# Substitutions in a nanobody against UPF0234 protein A7sIIA15_00760

The starting design is a 122-residue nanobody that sits mainly against a helix of its target, UPF0234 protein A7sIIA15_00760 from Actinomycetota. All structures and binding outcomes here are computed rather than measured.

Target sequence: MAADASFDVTSKIDRMELDNAINQAIREIDTRFDFKNTGSKIELEGEKVLIEADTEERAKAALDVVKDKMIKRGVSLKHLDAGAPQLSGKIYKIAAPLKEGISTENAKKIAKLVRDEGPKSVKTQIQGDELRVTSKSRDDLQATMAMIKDGGWDFAVQFTNFR

Starting nanobody: QVQLQESGGGLVQAGGSLRLSCAASGNISSNSFFGWYRQAPGKEREFVAGILDNTVLAYADSVKGRFTISRDNAKNTVYLQMNSLKPEDTAVYYCAVLIVLRGRRGDYEKYWGQGTQVTVSS

Co-folded model of the target and the binder:
Amino acid sequence: MAADASFDVTSKIDRMELDNAINQAIREIDTRFDFKNTGSKIELEGEKVLIEADTEERAKAALDVVKDKMIKRGVSLKHLDAGAPQLSGKIYKIAAPLKEGISTENAKKIAKLVRDEGPKSVKTQIQGDELRVTSKSRDDLQATMAMIKDGGWDFAVQFTNFR
Amino acid sequence: QVQLQESGGGLVQAGGSLRLSCAASGNISSNSFFGWYRQAPGKEREFVAGILDNTVLAYADSVKGRFTISRDNAKNTVYLQMNSLKPEDTAVYYCAVLIVLRGRRGDYEKYWGQGTQVTVSS
Repeated sequence: MAADASFDVTSKIDRMELDNAINQAIREIDTRFDFKNTGSKIELEGEKVLIEADTEERAKAALDVVKDKMIKRGVSLKHLDAGAPQLSGKIYKIAAPLKEGISTENAKKIAKLVRDEGPKSVKTQIQGDELRVTSKSRDDLQATMAMIKDGGWDFAVQFTNFR
Repeated sequence: QVQLQESGGGLVQAGGSLRLSCAASGNISSNSFFGWYRQAPGKEREFVAGILDNTVLAYADSVKGRFTISRDNAKNTVYLQMNSLKPEDTAVYYCAVLIVLRGRRGDYEKYWGQGTQVTVSS
């Protein structure tokens, strides 16, 4: 009995590429003259990016450097939930939690797109923080993947486990 | 409207390498799926590798670690780098693109290239 073709829709950070992006941002902050002697600092601490600087504007500029490196490394900015700069003593801090996983609400949005606009053969199943997409037709499945990728979501999506 | 032209096939000894190219003409969105397929004599056409935009999606198990798909959006060209070739890789290799059409029920068109022969001698 031949199994249907399938893939999973996920929202997971490529951790190696994120680490590379953060290290590149740290190196840039360490070498740029406009950050010298400003107390500017970028750290990746567990599931969040932490930024410190001497002014609100400089903290935002350091965050922009992080974002630029993430883009260059192919890490979606939709994984980054940057908060507003907060003054703590004499330094401004930004905490930017990293977001992963597809919520049930967001999985339902994807499932609705597939049901309403996708090929008839394609089915979806919510599995934890991922969405399994299956079809007996590989072409239908591949067209559906392109539809989902072009869906304009406010959360990051990736595709894995192609069968 | 969309035409695909494969090139780079040929005769190569086992263990050798070839690089296939698939040049697409026409107006193709970067969000179109490109795939490489192959068909050996007397066998059904099988999926080899796929790419959506610049993200590699999949490789057939039989080619993992040996073949690499890539895409140059500026040239509208998809490549298949084939290393460590084996006689069982002998086939006609086809490029395909799926273009999703606007409308309900996920309408799409699939375009195929003419194919390019790859022959791997022992």

Numbering is sequential along each chain, with no antibody scheme. Residues cited up to 110 are the binder's, and higher numbers are the target's.

CDR3 covers the target's acidic Asp139 and Asp140 and neighboring Ala143, and reaches the backbone of Arg115 and Glu117. CDR2 lies against Met145, Ala146, Lys149 and Phe162. Phe33 in CDR1 and framework Tyr37 meet Gln142, while framework Phe47 rests on Arg138.

## p.Val100Thr and p.Tyr108Asp

This candidate is predicted to bind far worse than the starting design, and no reliable binding pose emerges. In CDR3, Val100 rests on Ala143, while Tyr108 covers Asp139, Asp140 and Ala143 and hydrogen-bonds to Asp140. An aspartate there would probably be repelled by the acidic pair, though the threonine may also contribute.

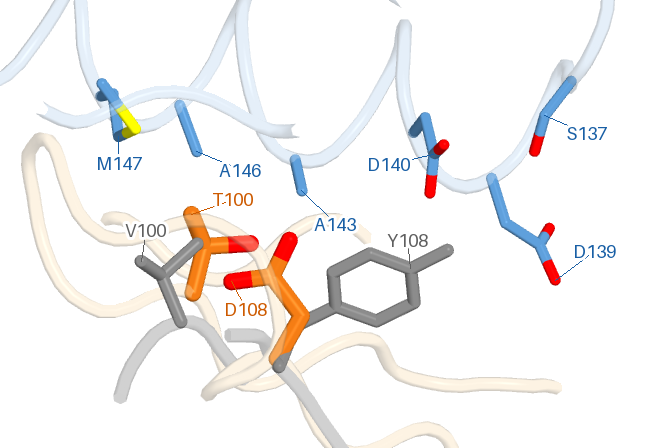
p.Tyr108Asp and p.Val100Thr overlaid on the earlier pose near Asp139, Asp140 and Ala143, with old side chains gray, new ones orange and target residues blue. These views use one predicted model apiece and draw its polar contacts as dashes; the text goes by what most predictions agree on, which may be fewer bonds.

## p.Asp53Tyr and p.Leu98Arg

This pair is classed as strongly affinity-reducing in the prediction, again without a dependable pose. Asp53 in CDR2 only grazes Lys149, whereas Leu98 in CDR3 sits against Asp139 and Gln142. Arginine might seem a good partner for Asp139, but may be too long for the space. Either substitution could be responsible.

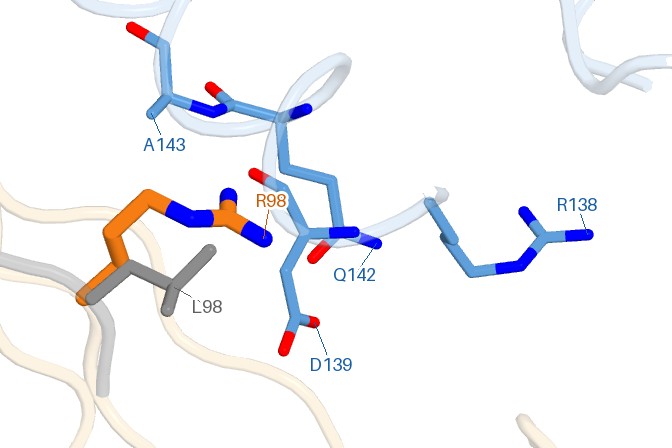
p.Leu98Arg overlaid on the earlier pose near Asp139 and Gln142.

## p.Ile99Val and p.Gly106Ile

The variant gains predicted affinity and becomes the best design so far. Both positions are in CDR3, and 99 makes no lasting target contact before or after. Ile106 keeps glycine's backbone hydrogen bond to Glu117 and adds packing against Gly118, Pro119 and Met147, a plausible home for a nonpolar side chain. Asp53 also gains a salt bridge to Lys149, and Arg105 a hydrogen bond to the Gly118 backbone. Credit belongs to the pair.

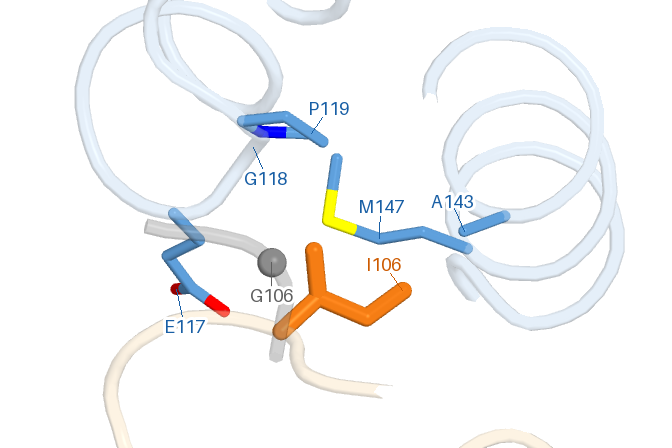
p.Gly106Ile beside Glu117, Gly118, Pro119 and Met147.

## p.Leu98Ile and p.Ile106Gly

Once these are introduced, the modelled binding is neither tighter nor weaker, so neither is kept. Gly106 gives up the side-chain packing but retains the backbone bond, and Asn31 in CDR1 loses Ala146. Meanwhile Ile98 adds Gln142 to its contacts and Leu52 reaches Phe159. Gains may offset losses, or Ile106 may matter less than its contacts suggest.

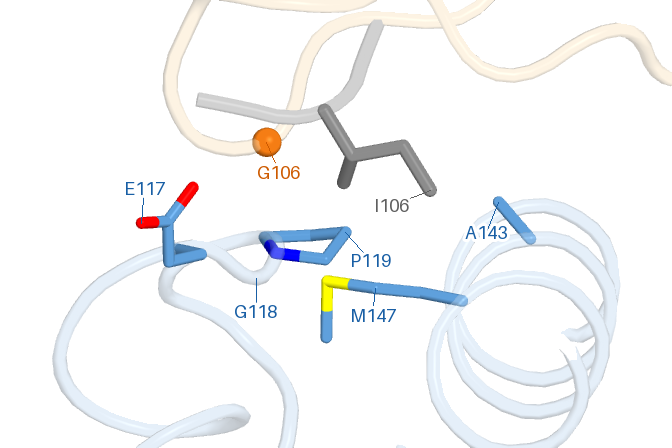
p.Ile106Gly beside Glu117, Pro119 and Met147.

## p.Asn31Gln and p.Arg105Phe

If we introduce these, we see much looser predicted binding and no trustworthy pose. Asn31 hydrogen-bonds to Asp150 and the Ala146 backbone, and CDR3's Arg105 to the backbone of Asp116 and Gly118. Phenylalanine's side chain cannot donate hydrogen bonds, and glutamine's extra length may misplace its amide. Their effects cannot be separated.

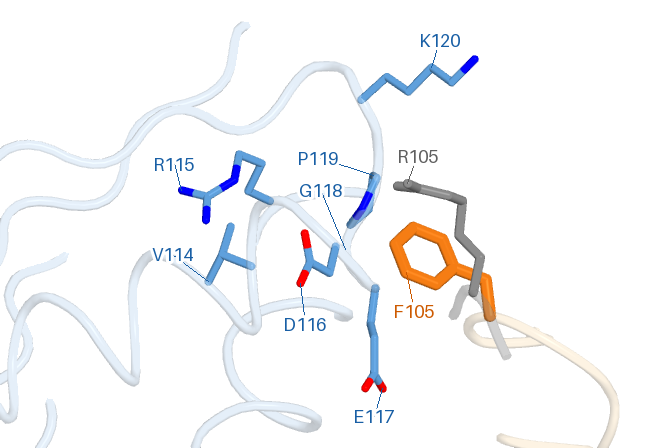
p.Arg105Phe overlaid on the earlier pose near Asp116, Glu117 and Gly118.

## p.Phe33Asp and p.Leu57Asp

This candidate is expected to bind far worse, and it cannot be placed confidently on the target. Phe33 lies against Gln142, and Leu57 in CDR2 against Met145 and Phe162. Putting two carboxylates on this largely nonpolar surface probably strips their water without supplying a charged partner.

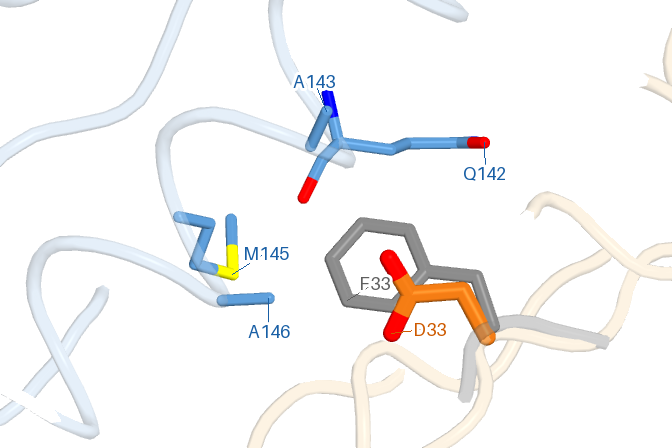
p.Phe33Asp overlaid on the earlier pose near Gln142 and Met145.

## p.Leu98Met and p.Tyr108Ser

The predicted classification here is affinity-reducing. Met98 keeps leucine's contacts with Asp139 and Ala143 and adds Gln142. Ser108 only brushes Asp139 and Ala143 and loses the hydrogen bond to Asp140. The missing ring looks the likelier cause, since serine's hydroxyl lacks tyrosine's reach, but it is not tested alone.

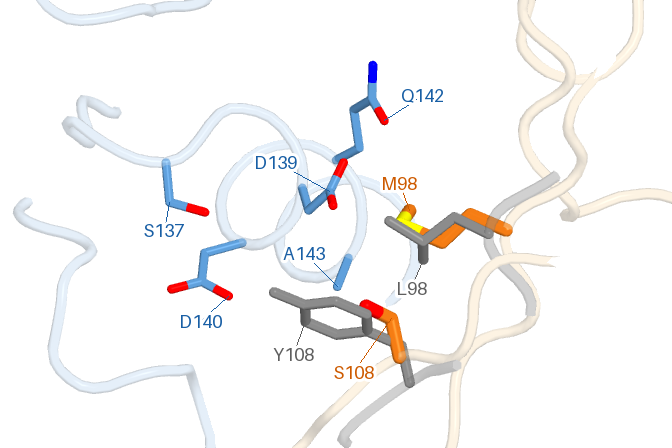
p.Leu98Met and p.Tyr108Ser near Asp139, Asp140, Gln142 and Ala143.

## p.Phe33Val and p.Leu52Val

The variant roughly keeps its predicted affinity and is not adopted. Val33 still meets Gln142, while in CDR2 Val52 leaves Met145 and only skims Lys149. Asp53 gains packing on Lys149, but Asn31 loses Ala146 and Leu98 loses Ala143. Smaller hydrophobic residues seem tolerated despite the thinner interface.

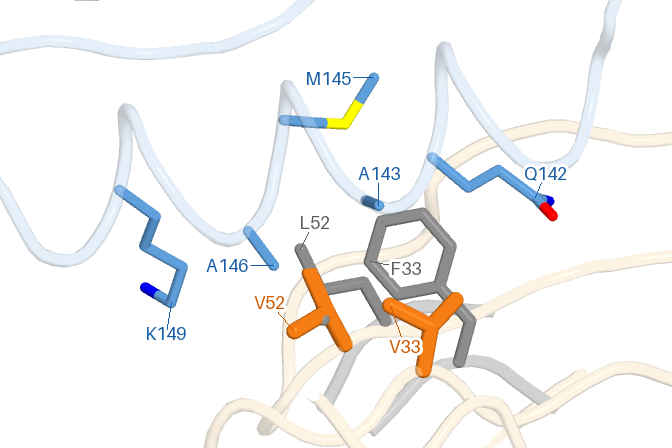
p.Phe33Val and p.Leu52Val near Gln142, Met145 and Lys149.

## p.Lys110Tyr

With this substitution, the nanobody becomes a weaker binder in the model. Lys110 in CDR3 forms a salt bridge with Asp139. Tyrosine still lies against that residue and hydrogen-bonds to it and Gln142, but neutral bonds apparently do not replace the charge pair. Leu98 also loses Asp139, and Asn31 shifts from Ala146 to Lys149.

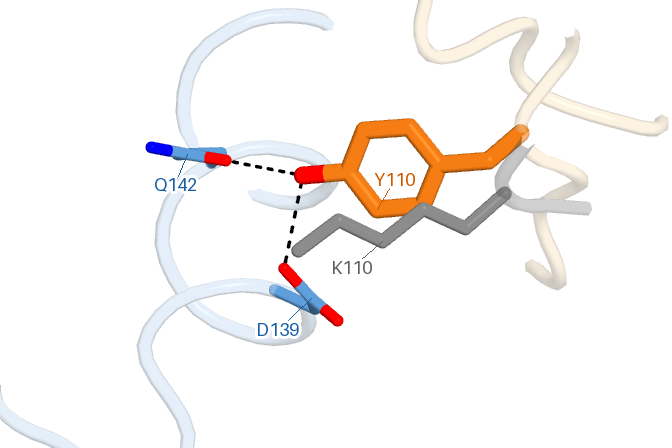
p.Lys110Tyr beside Asp139 and Gln142.

## p.Val56Thr

Introducing this gives tighter predicted binding, and the candidate becomes the best design so far. Val56 in CDR2 hardly reaches Phe162, whereas Thr56 settles against Met145 and Phe159, and Leu57 comes off Met145. Threonine is about valine's size and makes no new hydrogen bond to the target, so the gain may reflect a reseated loop.

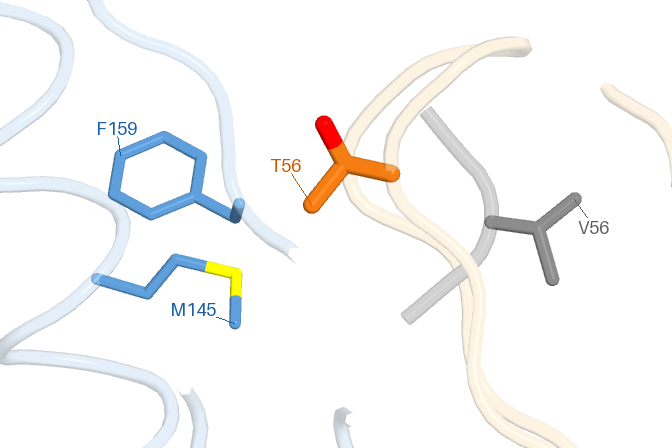
p.Val56Thr beside Met145 and Phe159, with the old binder overlaid on the new pose.

## p.Phe33Ile

This variant is predicted to bind about as well and is not carried forward. Phe33 now touches both Gln142 and Phe162. Isoleucine keeps only Gln142, and Leu98 loses Ala143. As with valine, a branched hydrophobic side chain seems sufficient.

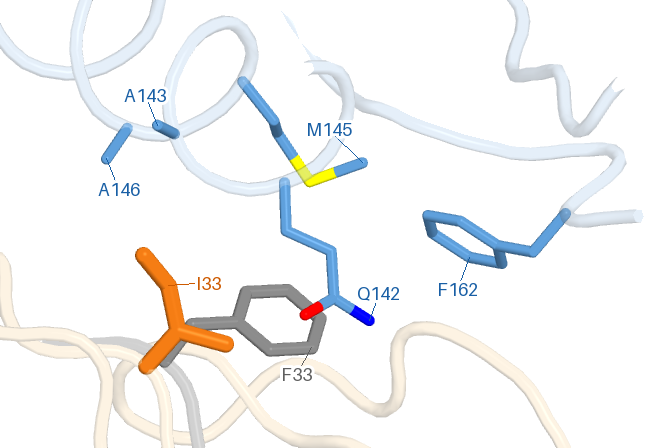
p.Phe33Ile near Gln142, Met145 and Phe162.

## p.Leu57Ile

The computed verdict is affinity-neutral, so Leu57 stays. Both isomers make only glancing contact with Phe162, which probably leaves the target little to distinguish.

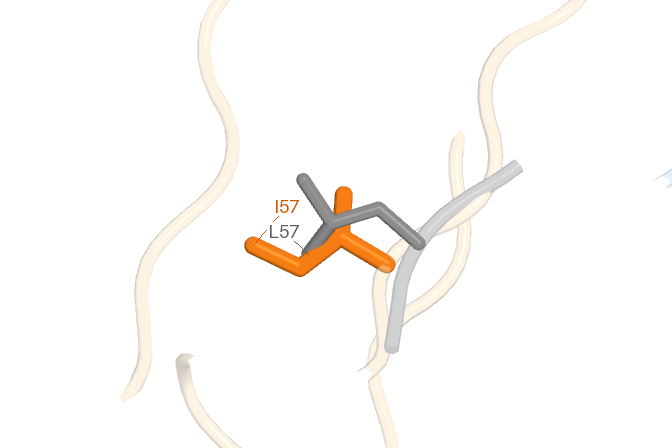
p.Leu57Ile, with no target residue close enough to draw.

## p.Asp53Thr

The candidate holds about the same predicted affinity, and Asp53 is retained. Threonine trades the salt bridge to Lys149 for simple packing against it, suggesting that this charge pair is dispensable.

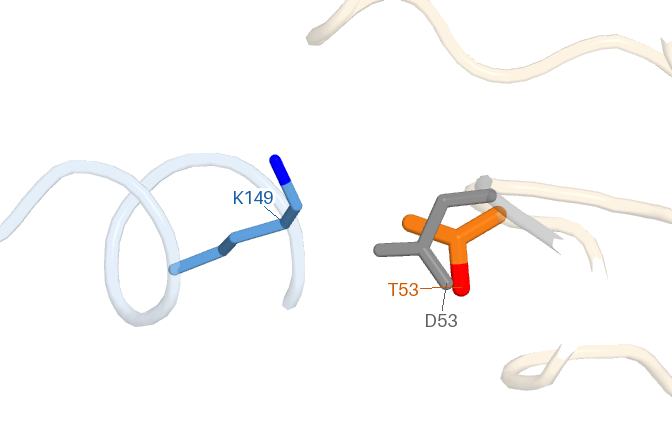
p.Asp53Thr beside Lys149.

## p.Phe33Ala

Once alanine is introduced, the nanobody is a weaker predicted binder. Ala33 still touches Gln142 and loses Phe162, but so did isoleucine without penalty. More telling may be the changes in CDR3: Val100 leaves Ala143, and Arg105 loses packing on Gly118 and approaches the like-charged Lys120. Some bulk at 33 may be needed to seat the binder.

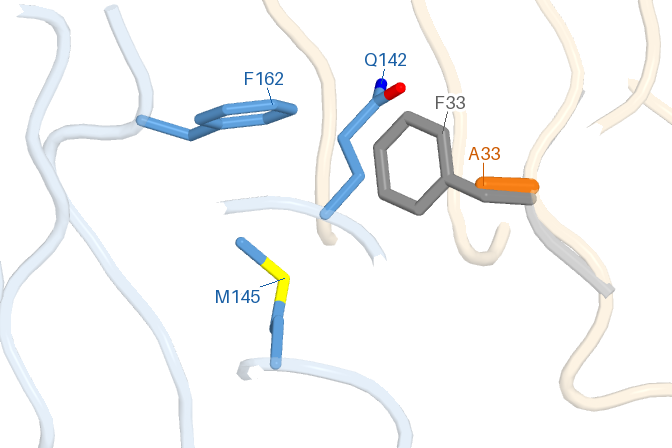
p.Phe33Ala near Gln142, Met145 and Phe162.

## p.Ala58Asp

With this substitution we see tighter modelled binding, giving a new best design so far. In CDR2, Asp58 keeps alanine's contact with Phe162 and adds a salt bridge to Arg138. That complementary charge is the likely reason. Elsewhere, Phe33 moves from Phe162 to Met145, Thr56 leaves Met145, and Ile106 gains packing on Glu117.

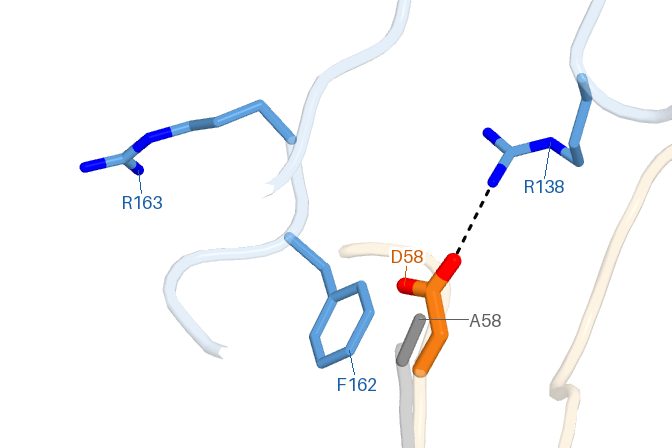
p.Ala58Asp beside Arg138, Phe162 and Arg163.

## p.Asp53Glu

The variant is predicted to bind worse. Glutamate preserves the salt bridge to Lys149 and even adds packing, so the contacts do not explain the loss. Since threonine was tolerated, length may matter more than charge here.

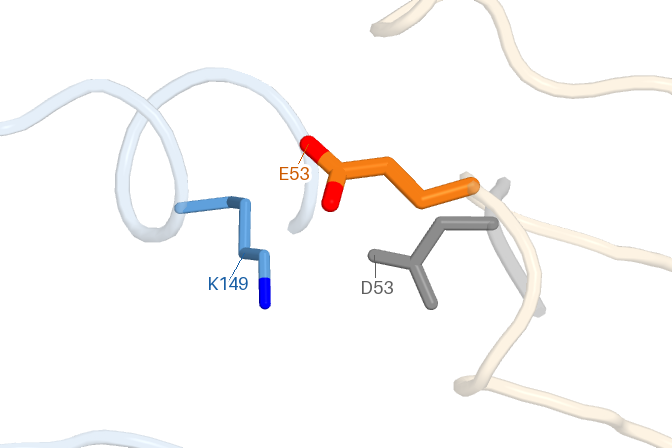
p.Asp53Glu beside Lys149.

## p.Leu52Phe and p.Arg105His

This pair is classed as affinity-reducing by the prediction. Phe52 keeps Ala146 and Lys149 but loses Met145. His105 still rests on Glu117 but lacks arginine's hydrogen bonds to the backbone of Arg115, Asp116 and Gly118, probably because it is too short. Either substitution could account for the decline.

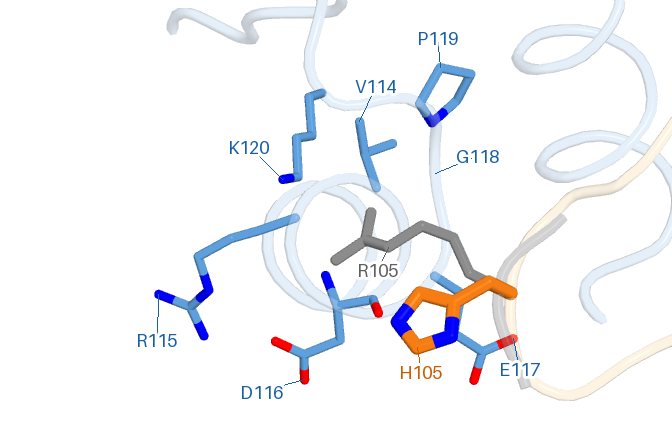
p.Arg105His near Arg115, Asp116, Glu117 and Gly118.

## What the target wants from a binder

The best design overall carries p.Val56Thr, p.Ala58Asp, p.Ile99Val and p.Gly106Ile. It is predicted to bind far better than the start, with moderate confidence in the modelled interface.

Final nanobody: QVQLQESGGGLVQAGGSLRLSCAASGNISSNSFFGWYRQAPGKEREFVAGILDNTTLDYADSVKGRFTISRDNAKNTVYLQMNSLKPEDTAVYYCAVLVVLRGRRIDYEKYWGQGTQVTVSS

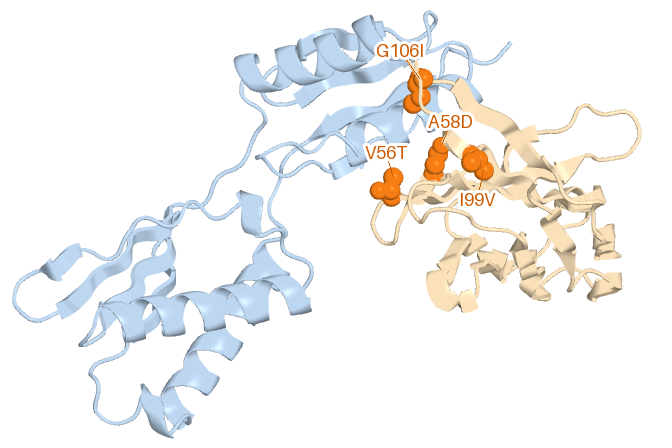
The final complex, with the target pale blue, the binder pale orange and the changed side chains as orange spheres.

The predictions favor complementary charges at the start of the target helix: binder Asp58 facing Arg138 and Lys110 facing Asp139. They also favor keeping Tyr108 over the acidic pair and Arg105 against the backbone around Asp116, although those two were only changed alongside other positions.

Along the helix, the preference is for nonpolar side chains at 33, 52, 98 and 100, with at least valine's bulk at 33. Threonine suits 56, near Phe159 and Phe162, and a short side chain suits 53. Ile106 covers Pro119 and Met147 and came with Val99, but its own contribution remains uncertain.

The predictions argue against alanine at 33, glutamate at 53 and tyrosine at 110. Paired substitutions also warn against acids facing the aspartates or the nonpolar patch around Met145. An added contact alone does not ensure better predicted binding.